Mutating a minibinder against a DUF2442 domain-containing protein from Chryseobacterium

Target sequence: MKSFDIKEIIGNKGKIVFDDLSTIDISLGIENNIDNLKEDLLQVELVNGNLLDVGWNPSFDIEGYFNVCVIKDYDWMGPFYLKKCNQWNDLNELIKEAIKFNLEK

Starting binder, 76 residues: MLIEAIEEIIEKLRSRENAKGNRVKSFIFYGFLRLIELGVSEEIIEGLKEDYKEVEEKSEGIVVLSKLKKAVEENQ

A model of the two together, with the target as the first chain:
Amino acid sequence: MKSFDIKEIIGNKGKIVFDDLSTIDISLGIENNIDNLKEDLLQVELVNGNLLDVGWNPSFDIEGYFNVCVIKDYDWMGPFYLKKCNQWNDLNELIKEAIKFNLEK
Amino acid sequence: MLIEAIEEIIEKLRSRENAKGNRVKSFIFYGFLRLIELGVSEEIIEGLKEDYKEVEEKSEGIVVLSKLKKAVEENQ
Repeated sequence: MKSFDIKEIIGNKGKIVFDDLSTIDISLGIENNIDNLKEDLLQVELVNGNLLDVGWNPSFDIEGYFNVCVIKDYDWMGPFYLKKCNQWNDLNELIKEAIKFNLEK
Repeated sequence: MLIEAIEEIIEKLRSRENAKGNRVKSFIFYGFLRLIELGVSEEIIEGLKEDYKEVEEKSEGIVVLSKLKKAVEENQ
């Protein structure tokens, strides 16, 4: 797998607000992509109005993490969903999990 | 060094060429999470919630972060 298929993962469950994640060659791993790993990677407005937001924090830091969040009304102090990972395969699964969690609530 | 961490976040935002609207909000959101982990008071950040919600341009985001810096300076 060389890139995420964000449109496939999201399907009809949301509208992409911005997406830099799908342009990253994930076959190169985290270390070789560090210059592309920033806070504003992906945001999707989900069908219920919540936001799915994905970012690497802190930017360009090998010791950072992907954060996968579901947020209502920009209430960053109380996200419905927040999980971290540092591997591409885990990120793929967390994005799917976050969407599922949002739809079941 | 809380002040230096805030200044680094401001500098990173200034350098973002595509930062407007939800990109600015996303960037600042993760900055707030990191700063809370570093020990910035959640009450200070909560006091900026209304300003944060209204951010559309990079310059407005920098104003929010500058207010945060000032509030942290006043509490040290």

The site was a group of target strands bordered by loops. Its acidic part included Asp20, Glu39, Asp40 and Asp53, while one loop offered the large side chains of Tyr74, Trp76 and Met77. The binder laid helix 2 across the strands, supported by helices 1 and 3 and a loop. Every structure and binding outcome here came from computation, not experiment. Each mutant was built on and compared with the reference, meaning the best design up to that point.

Basically, p.Asn22Glu left predicted binding about where it was. Binder Asn22, in helix 2, had touched target Val17 and Phe18 and hydrogen-bonded to Gln43. The glutamate instead lay against target Leu51 and Tyr74 and hydrogen-bonded to Trp76. One set of contacts seemingly made up for the other, and the starting design remained the reference.

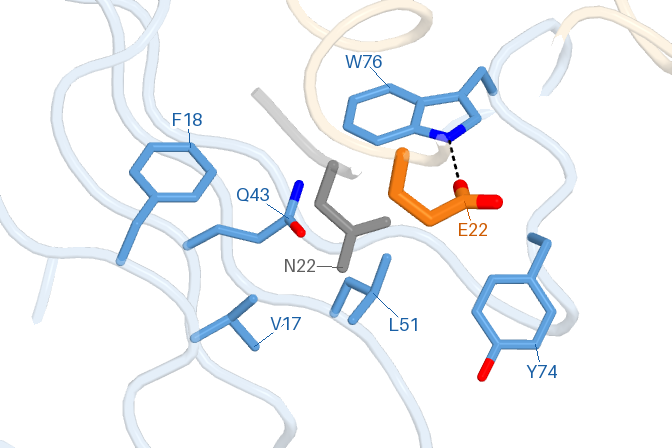
The p.Asn22Glu site, with the old side chain gray, the new one orange, and target residues including Phe18, Gln43, Tyr74 and Trp76 blue. These views use one predicted model apiece and draw its polar contacts as dashes; the discussion ignores those that don't recur across predictions.

Our calculations indicated that p.Tyr30Gln/p.Lys49Arg favored complex formation with the target. Binder Tyr30 had covered the target strands around Asp53, Val54 and Gly55. The smaller glutamine hydrogen-bonded to target Asp53, Asn57 and Asn67, polar partners well suited to an amide that can both donate and accept. In helix 3, Arg49 kept the lysine's salt bridge to target Asp75, and added a hydrogen bond to the Tyr74 backbone and contact with Trp76. Either mutation or both could have produced the gain, and both entered the reference.

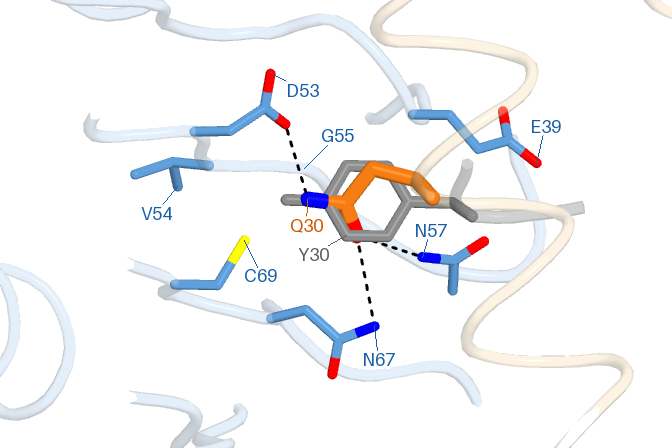
The p.Tyr30Gln site with target Glu39, Asp53, Gly55, Asn57 and Asn67.

With p.Asn22Leu applied, predicted binding was greatly reduced. In the reference, binder Asn22 touched target Val17 and Phe18 and hydrogen-bonded to Tyr74. Leucine moved to target Leu51 and Tyr74, bonding to Gln43 only through its backbone, and binder Arg23 lost its salt bridge to target Asp20. Since glutamate had made a similar move harmlessly, the position appeared to prefer a polar side chain.

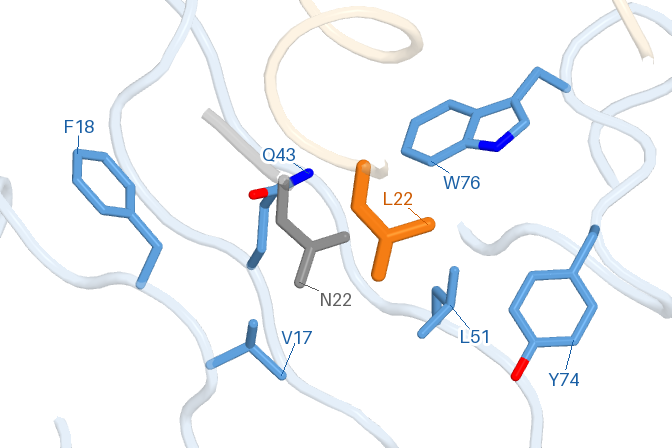
The p.Asn22Leu site with target Val17, Phe18, Gln43, Leu51 and Tyr74.

Following p.Gly47Pro, the binder was predicted to bind the target more strongly. Neither residue at this helix 3 position made lasting contact with the target. Elsewhere, binder Asn22 lost its hydrogen bond to target Tyr74, and binder Phe29 left target Cys69, so the contacts did not explain the gain. Proline may have restricted the backbone usefully, although it often disrupts helices. It joined Gln30 and Arg49 in the reference.

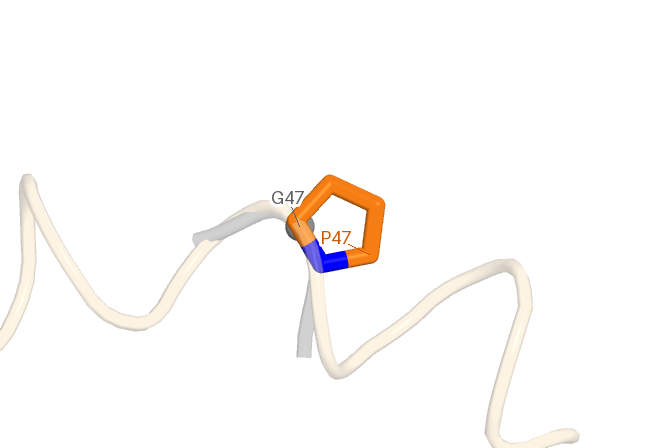
The p.Gly47Pro site, with no target residue near enough to be drawn.

Basically, p.Val24Ala pushed predicted binding sharply downward. Neither valine nor alanine at this helix 2 position engaged the target, yet binder Phe29 lost target Tyr74 and Asp75, and binder Leu33 lost target Trp76. The larger valine may have supported the binder's own packing and so held the helix in place.

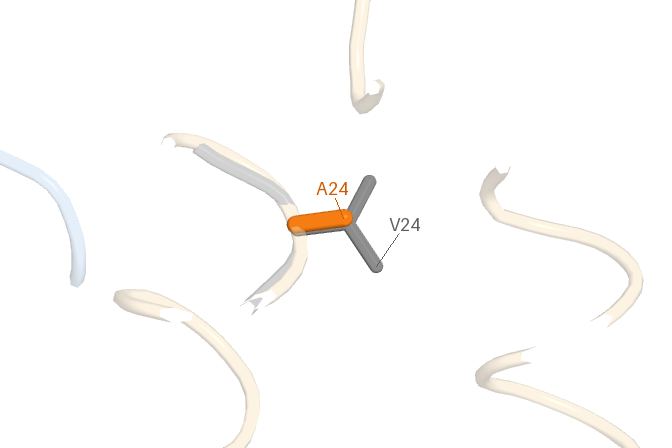
The p.Val24Ala site, with no target residue close enough to appear.

Our calculations indicated that p.Ser26Gly disfavored complex formation. Binder Ser26 had fitted against target Phe18 and Asp40 and hydrogen-bonded to Asp53. Glycine only grazed target Asp53 and Trp76, and the binder settled in a different position. Removing the hydroxyl probably cost an anchor to the acidic strand, and glycine may also have loosened helix 2.

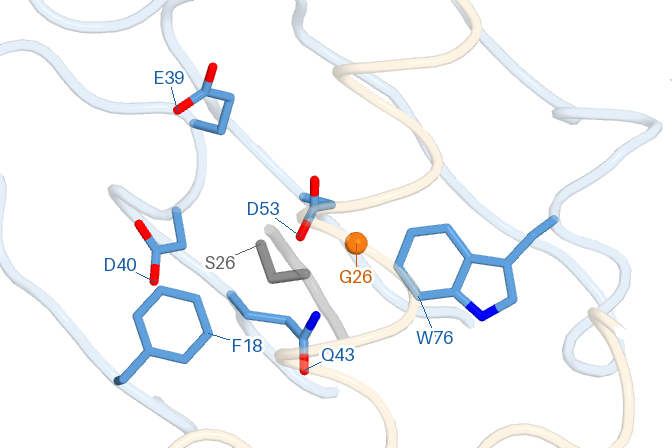
The p.Ser26Gly site with target Phe18, Asp40, Asp53 and Trp76.

With p.Arg34Thr applied, modelled binding was reduced. Binder Arg34, in helix 2, had rested against target Pro58, whereas threonine made only glancing contact with Asn57. The arginine had formed no salt bridge with the target, so its value probably lay in a reach that the short, branched threonine lacked.

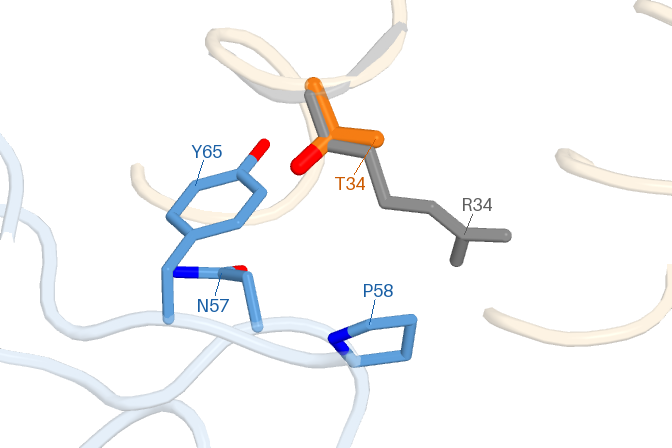
The p.Arg34Thr site with target Asn57, Pro58 and Tyr65.

Following p.Lys25Tyr/p.Glu46Val, the binder was expected to bind far more weakly. Tyr25, in helix 2, touched target Tyr74 as the lysine had. Binder Glu46, in helix 3, had hydrogen-bonded to target Trp76 and touched Met77, despite lying near the negative Asp75. Valine kept none of these contacts, and binder Phe29 lost target Tyr74 and Asp75. A weaker hold on that loop was a plausible cause, though the mutations were not separated.

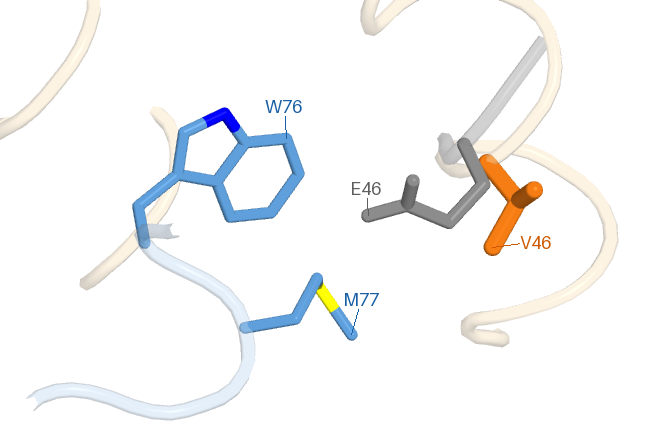
The p.Glu46Val site with target Trp76 and Met77.

Basically, p.Lys25Gln/p.Ser26Gly drove computed binding steeply downward. Binder residue 25 exchanged its contact with target Tyr74 for a hydrogen bond to Trp76, while Gly26 again gave up the bond to target Asp53. The binder moved, and its Phe29 lost target Ile71 and Tyr74. The drop exceeded that for glycine alone, suggesting that the glutamine added to the damage.

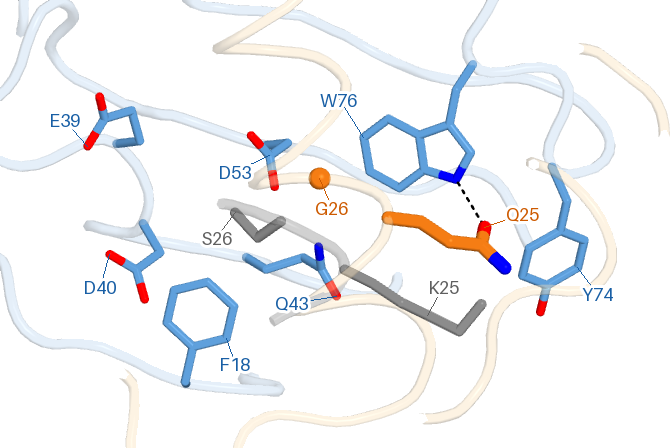
The p.Lys25Gln/p.Ser26Gly sites with target Phe18, Asp53, Tyr74 and Trp76.

Our calculations indicated that p.Glu46Leu was roughly neutral toward complex formation. Leucine gave up the hydrogen bond to target Trp76, but stayed against Met77 and removed a negative charge near Asp75. These effects may have offset each other, with leucine a natural partner for the nonpolar methionine. The reference kept Glu46.

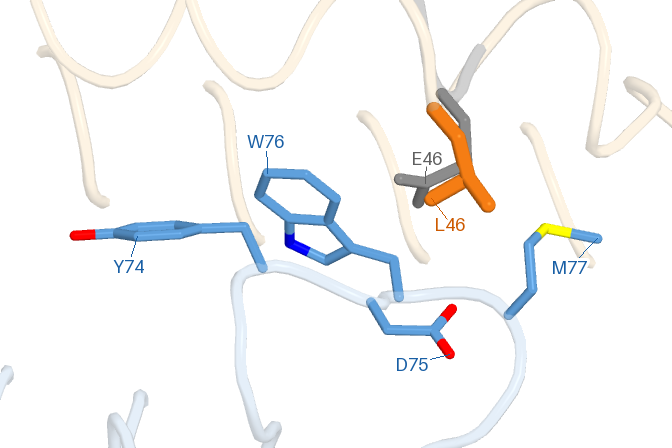
The p.Glu46Leu site, with the old binder overlaid on the new pose beside target Tyr74, Asp75, Trp76 and Met77.

With p.Arg23Lys applied, predicted binding was essentially maintained. Both side chains reached from helix 2 to touch target Phe18 and form salt bridges with Asp20 and Asp40, close to the positive Lys38. A long, positively charged side chain seemed sufficient, whichever group carried the charge. Arg23 stayed in the reference.

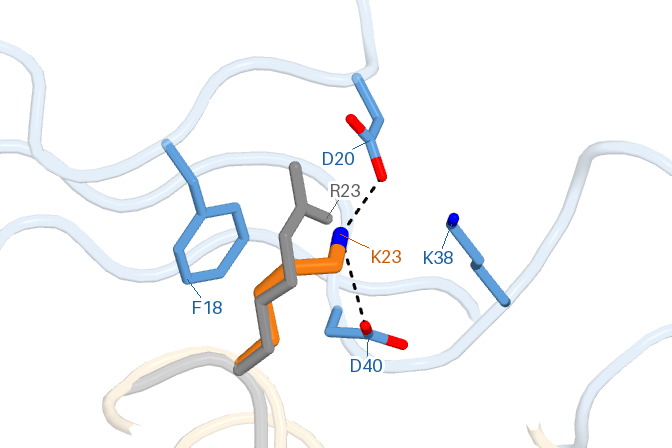
The p.Arg23Lys site with target Phe18, Asp20, Lys38 and Asp40.

Following p.Arg16Tyr, the binder was predicted to bind about as strongly as before. Arg16, in a binder loop, had formed a salt bridge with target Asp40 while sitting near the similarly charged Lys38. Tyrosine hydrogen-bonded to both and leaned on Asp40. Neutral hydrogen bonds apparently served as well as mixed attraction and repulsion, and the reference was unchanged.

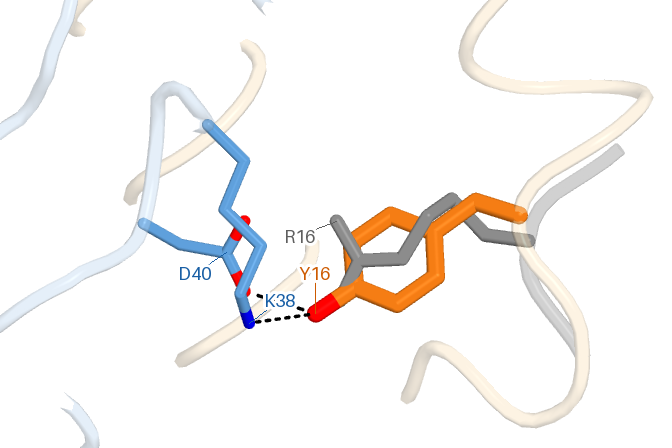
The p.Arg16Tyr site with target Lys38 and Asp40.

Basically, p.Glu42Ile pushed modelled binding far downward. At this helix 3 position, both side chains touched target Met77, so the local contact did not explain the loss. Elsewhere, binder Leu33 parted from target Trp76 and binder Phe29 from target Asp75, hinting that the branched isoleucine altered how the helices met this loop.

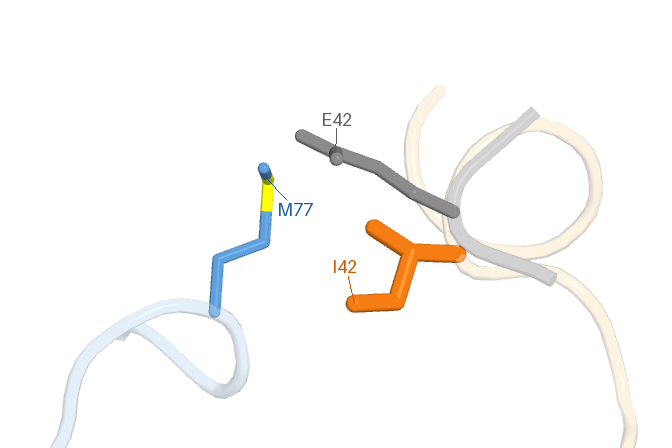
The p.Glu42Ile site with target Met77.

Our calculations indicated that p.Asn22Leu/p.Lys25Gln strongly disfavored complex formation. Leu22 kept target Val17 but traded Phe18 for Leu51 and Tyr74, while Gln25 turned from target Tyr74 to hydrogen-bond with Trp76. The salt bridge from binder Arg23 to target Asp20 disappeared, as it had with leucine alone. The leucine could have accounted for much of the loss, but the glutamine's share was unknown.

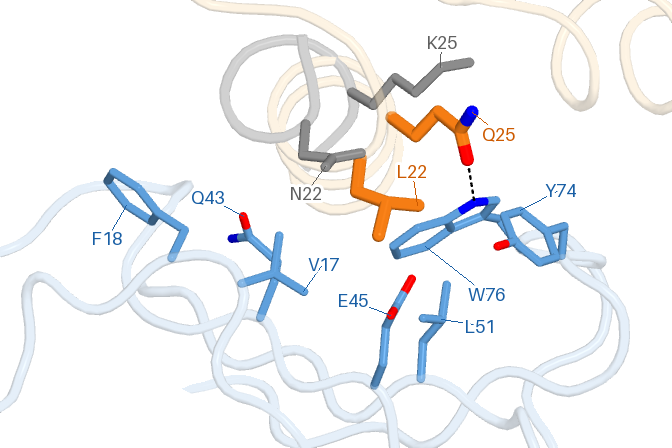
The p.Asn22Leu/p.Lys25Gln sites with target Val17, Phe18, Leu51, Tyr74 and Trp76.

With p.Arg23Phe/p.Phe27Tyr applied, expected binding was severely reduced. The mutant could not be placed reliably on the target, so its contacts were unknown. In the reference, binder Arg23 paired with target Asp20 and Asp40, and binder Phe27 lay against target Glu39. Phenylalanine could not supply those salt bridges, a likely cost, although the added hydroxyl at position 27 might also have interfered.

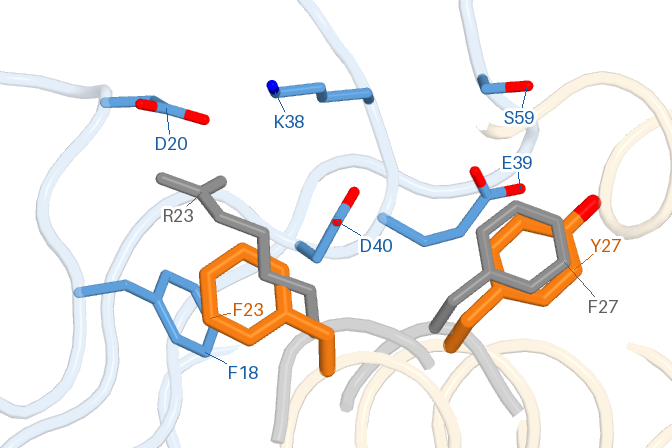
The p.Arg23Phe/p.Phe27Tyr sites with target Phe18, Asp20, Glu39 and Asp40.

Following p.Lys25Gln/p.Tyr52Leu, the binder was predicted to bind much more weakly. Binder Lys25 and Tyr52, the latter in helix 3, had both touched target Tyr74. Their replacements contacted only target Trp76, and binder Phe29 also lost target Ile71, Tyr74 and Asp75. Uncovering Tyr74 probably hurt, though neither mutation could be blamed alone.

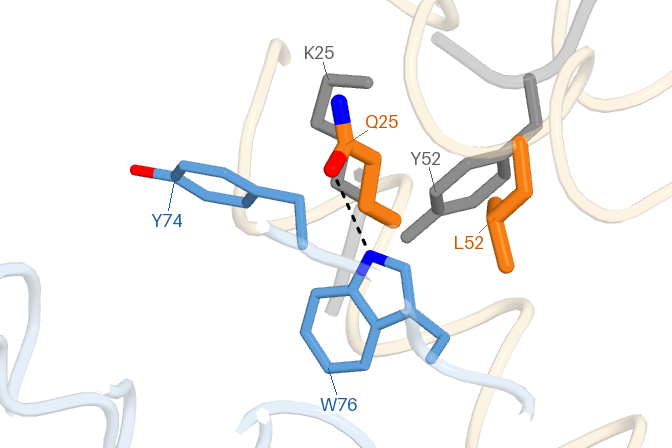
The p.Lys25Gln/p.Tyr52Leu sites with target Tyr74 and Trp76.

Basically, p.Asn22Leu/p.Ser26Gly sent predicted binding sharply downward. Leu22 kept target Val17 and made a backbone hydrogen bond to Gln43, but both mutated positions lost target Phe18, and Gly26 merely brushed Gln43 and Asp53. Binder Arg23 again lost target Asp20. Each mutation had been unfavorable alone, and combining them brought no rescue.

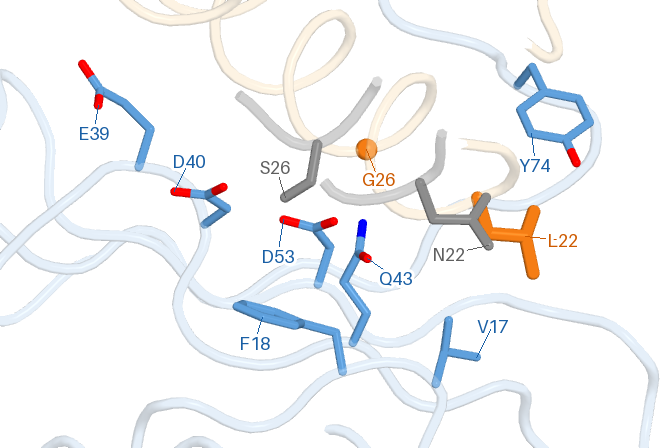
The p.Asn22Leu/p.Ser26Gly sites with target Val17, Phe18, Gln43 and Asp53.

Our calculations indicated that p.Lys12Glu/p.Glu37Lys heavily disfavored complex formation. Binder Lys12, in helix 1, had hydrogen-bonded to the backbone of target Ser59, and binder Glu37, in helix 2, had formed a salt bridge with target Lys84. No trustworthy arrangement emerged for the mutant complex. The reversals plausibly set lysine against lysine and brought glutamate toward an acidic region, but their separate effects were unresolved.

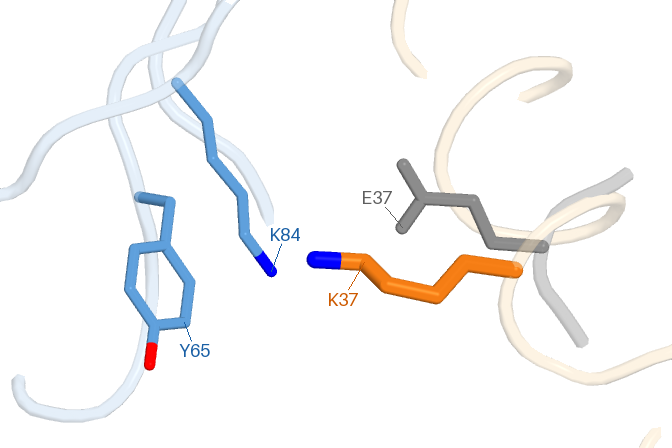
The p.Glu37Lys site with target Tyr65 and Lys84.

With p.Ile45Met/p.Glu46Phe applied, computed binding was greatly reduced. In helix 3, Met45 preserved the isoleucine's contact with target Trp76, but Phe46 held neither Trp76 nor Met77. Binder Phe29 also lost target Tyr74 and Asp75. Among the replacements at position 46, only the tolerated leucine had kept Met77, suggesting that this contact mattered, although valine and phenylalanine each came with another mutation.

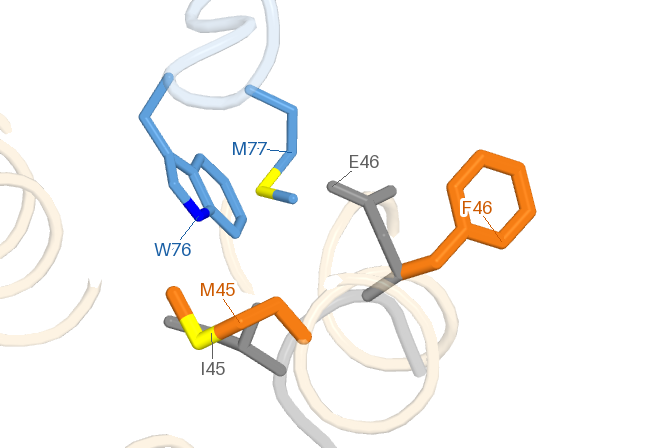
The p.Ile45Met/p.Glu46Phe sites with target Trp76 and Met77.

The best design overall carried p.Tyr30Gln/p.Gly47Pro/p.Lys49Arg. Its predicted binding was far better than that of the starting design, and its interface was modelled with confidence.

Final binder: MLIEAIEEIIEKLRSRENAKGNRVKSFIFQGFLRLIELGVSEEIIEPLREDYKEVEEKSEGIVVLSKLKKAVEENQ

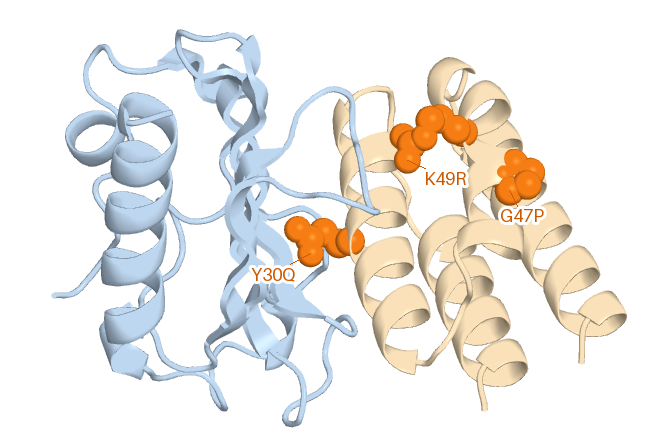
The whole final complex, with the target pale blue, the binder pale orange, and the side chains changed by p.Tyr30Gln/p.Gly47Pro/p.Lys49Arg as orange spheres.

Taken together, the predictions favored polar side chains where helix 2 met the target's strands and acidic loops. That meant asparagine or glutamate at binder position 22, arginine or lysine at 23 for target Asp20 and Asp40, and serine at 26 for target Asp53. Binder Gln30, bonding to target Asp53, Asn57 and Asn67, was favored jointly with binder Arg49, which paired with target Asp75. At the edges, the favored design kept Lys12 by target Ser59, the long Arg34 on target Pro58 and Glu37 opposite target Lys84, while position 16 accepted arginine or tyrosine.

The predictions also favored broad coverage of the target loop from Tyr74 to Met77. Binder Phe29, Phe32, Leu33, Ile36, Ile45 and Tyr52 supplied aromatic and aliphatic surface around target Trp76, flanked by binder Lys25, Glu42 and either glutamate or leucine at 46. Away from the interface, binder Val24 and Pro47 were preferred to alanine and glycine, respectively. The other single changes to avoid were leucine at 22, glycine at 26, threonine at 34 and isoleucine at 42. On the evidence of paired mutations only, the predictions also argued against removing the charge at 23, reversing those at 12 and 37, and withdrawing side chains from target Tyr74 or Met77.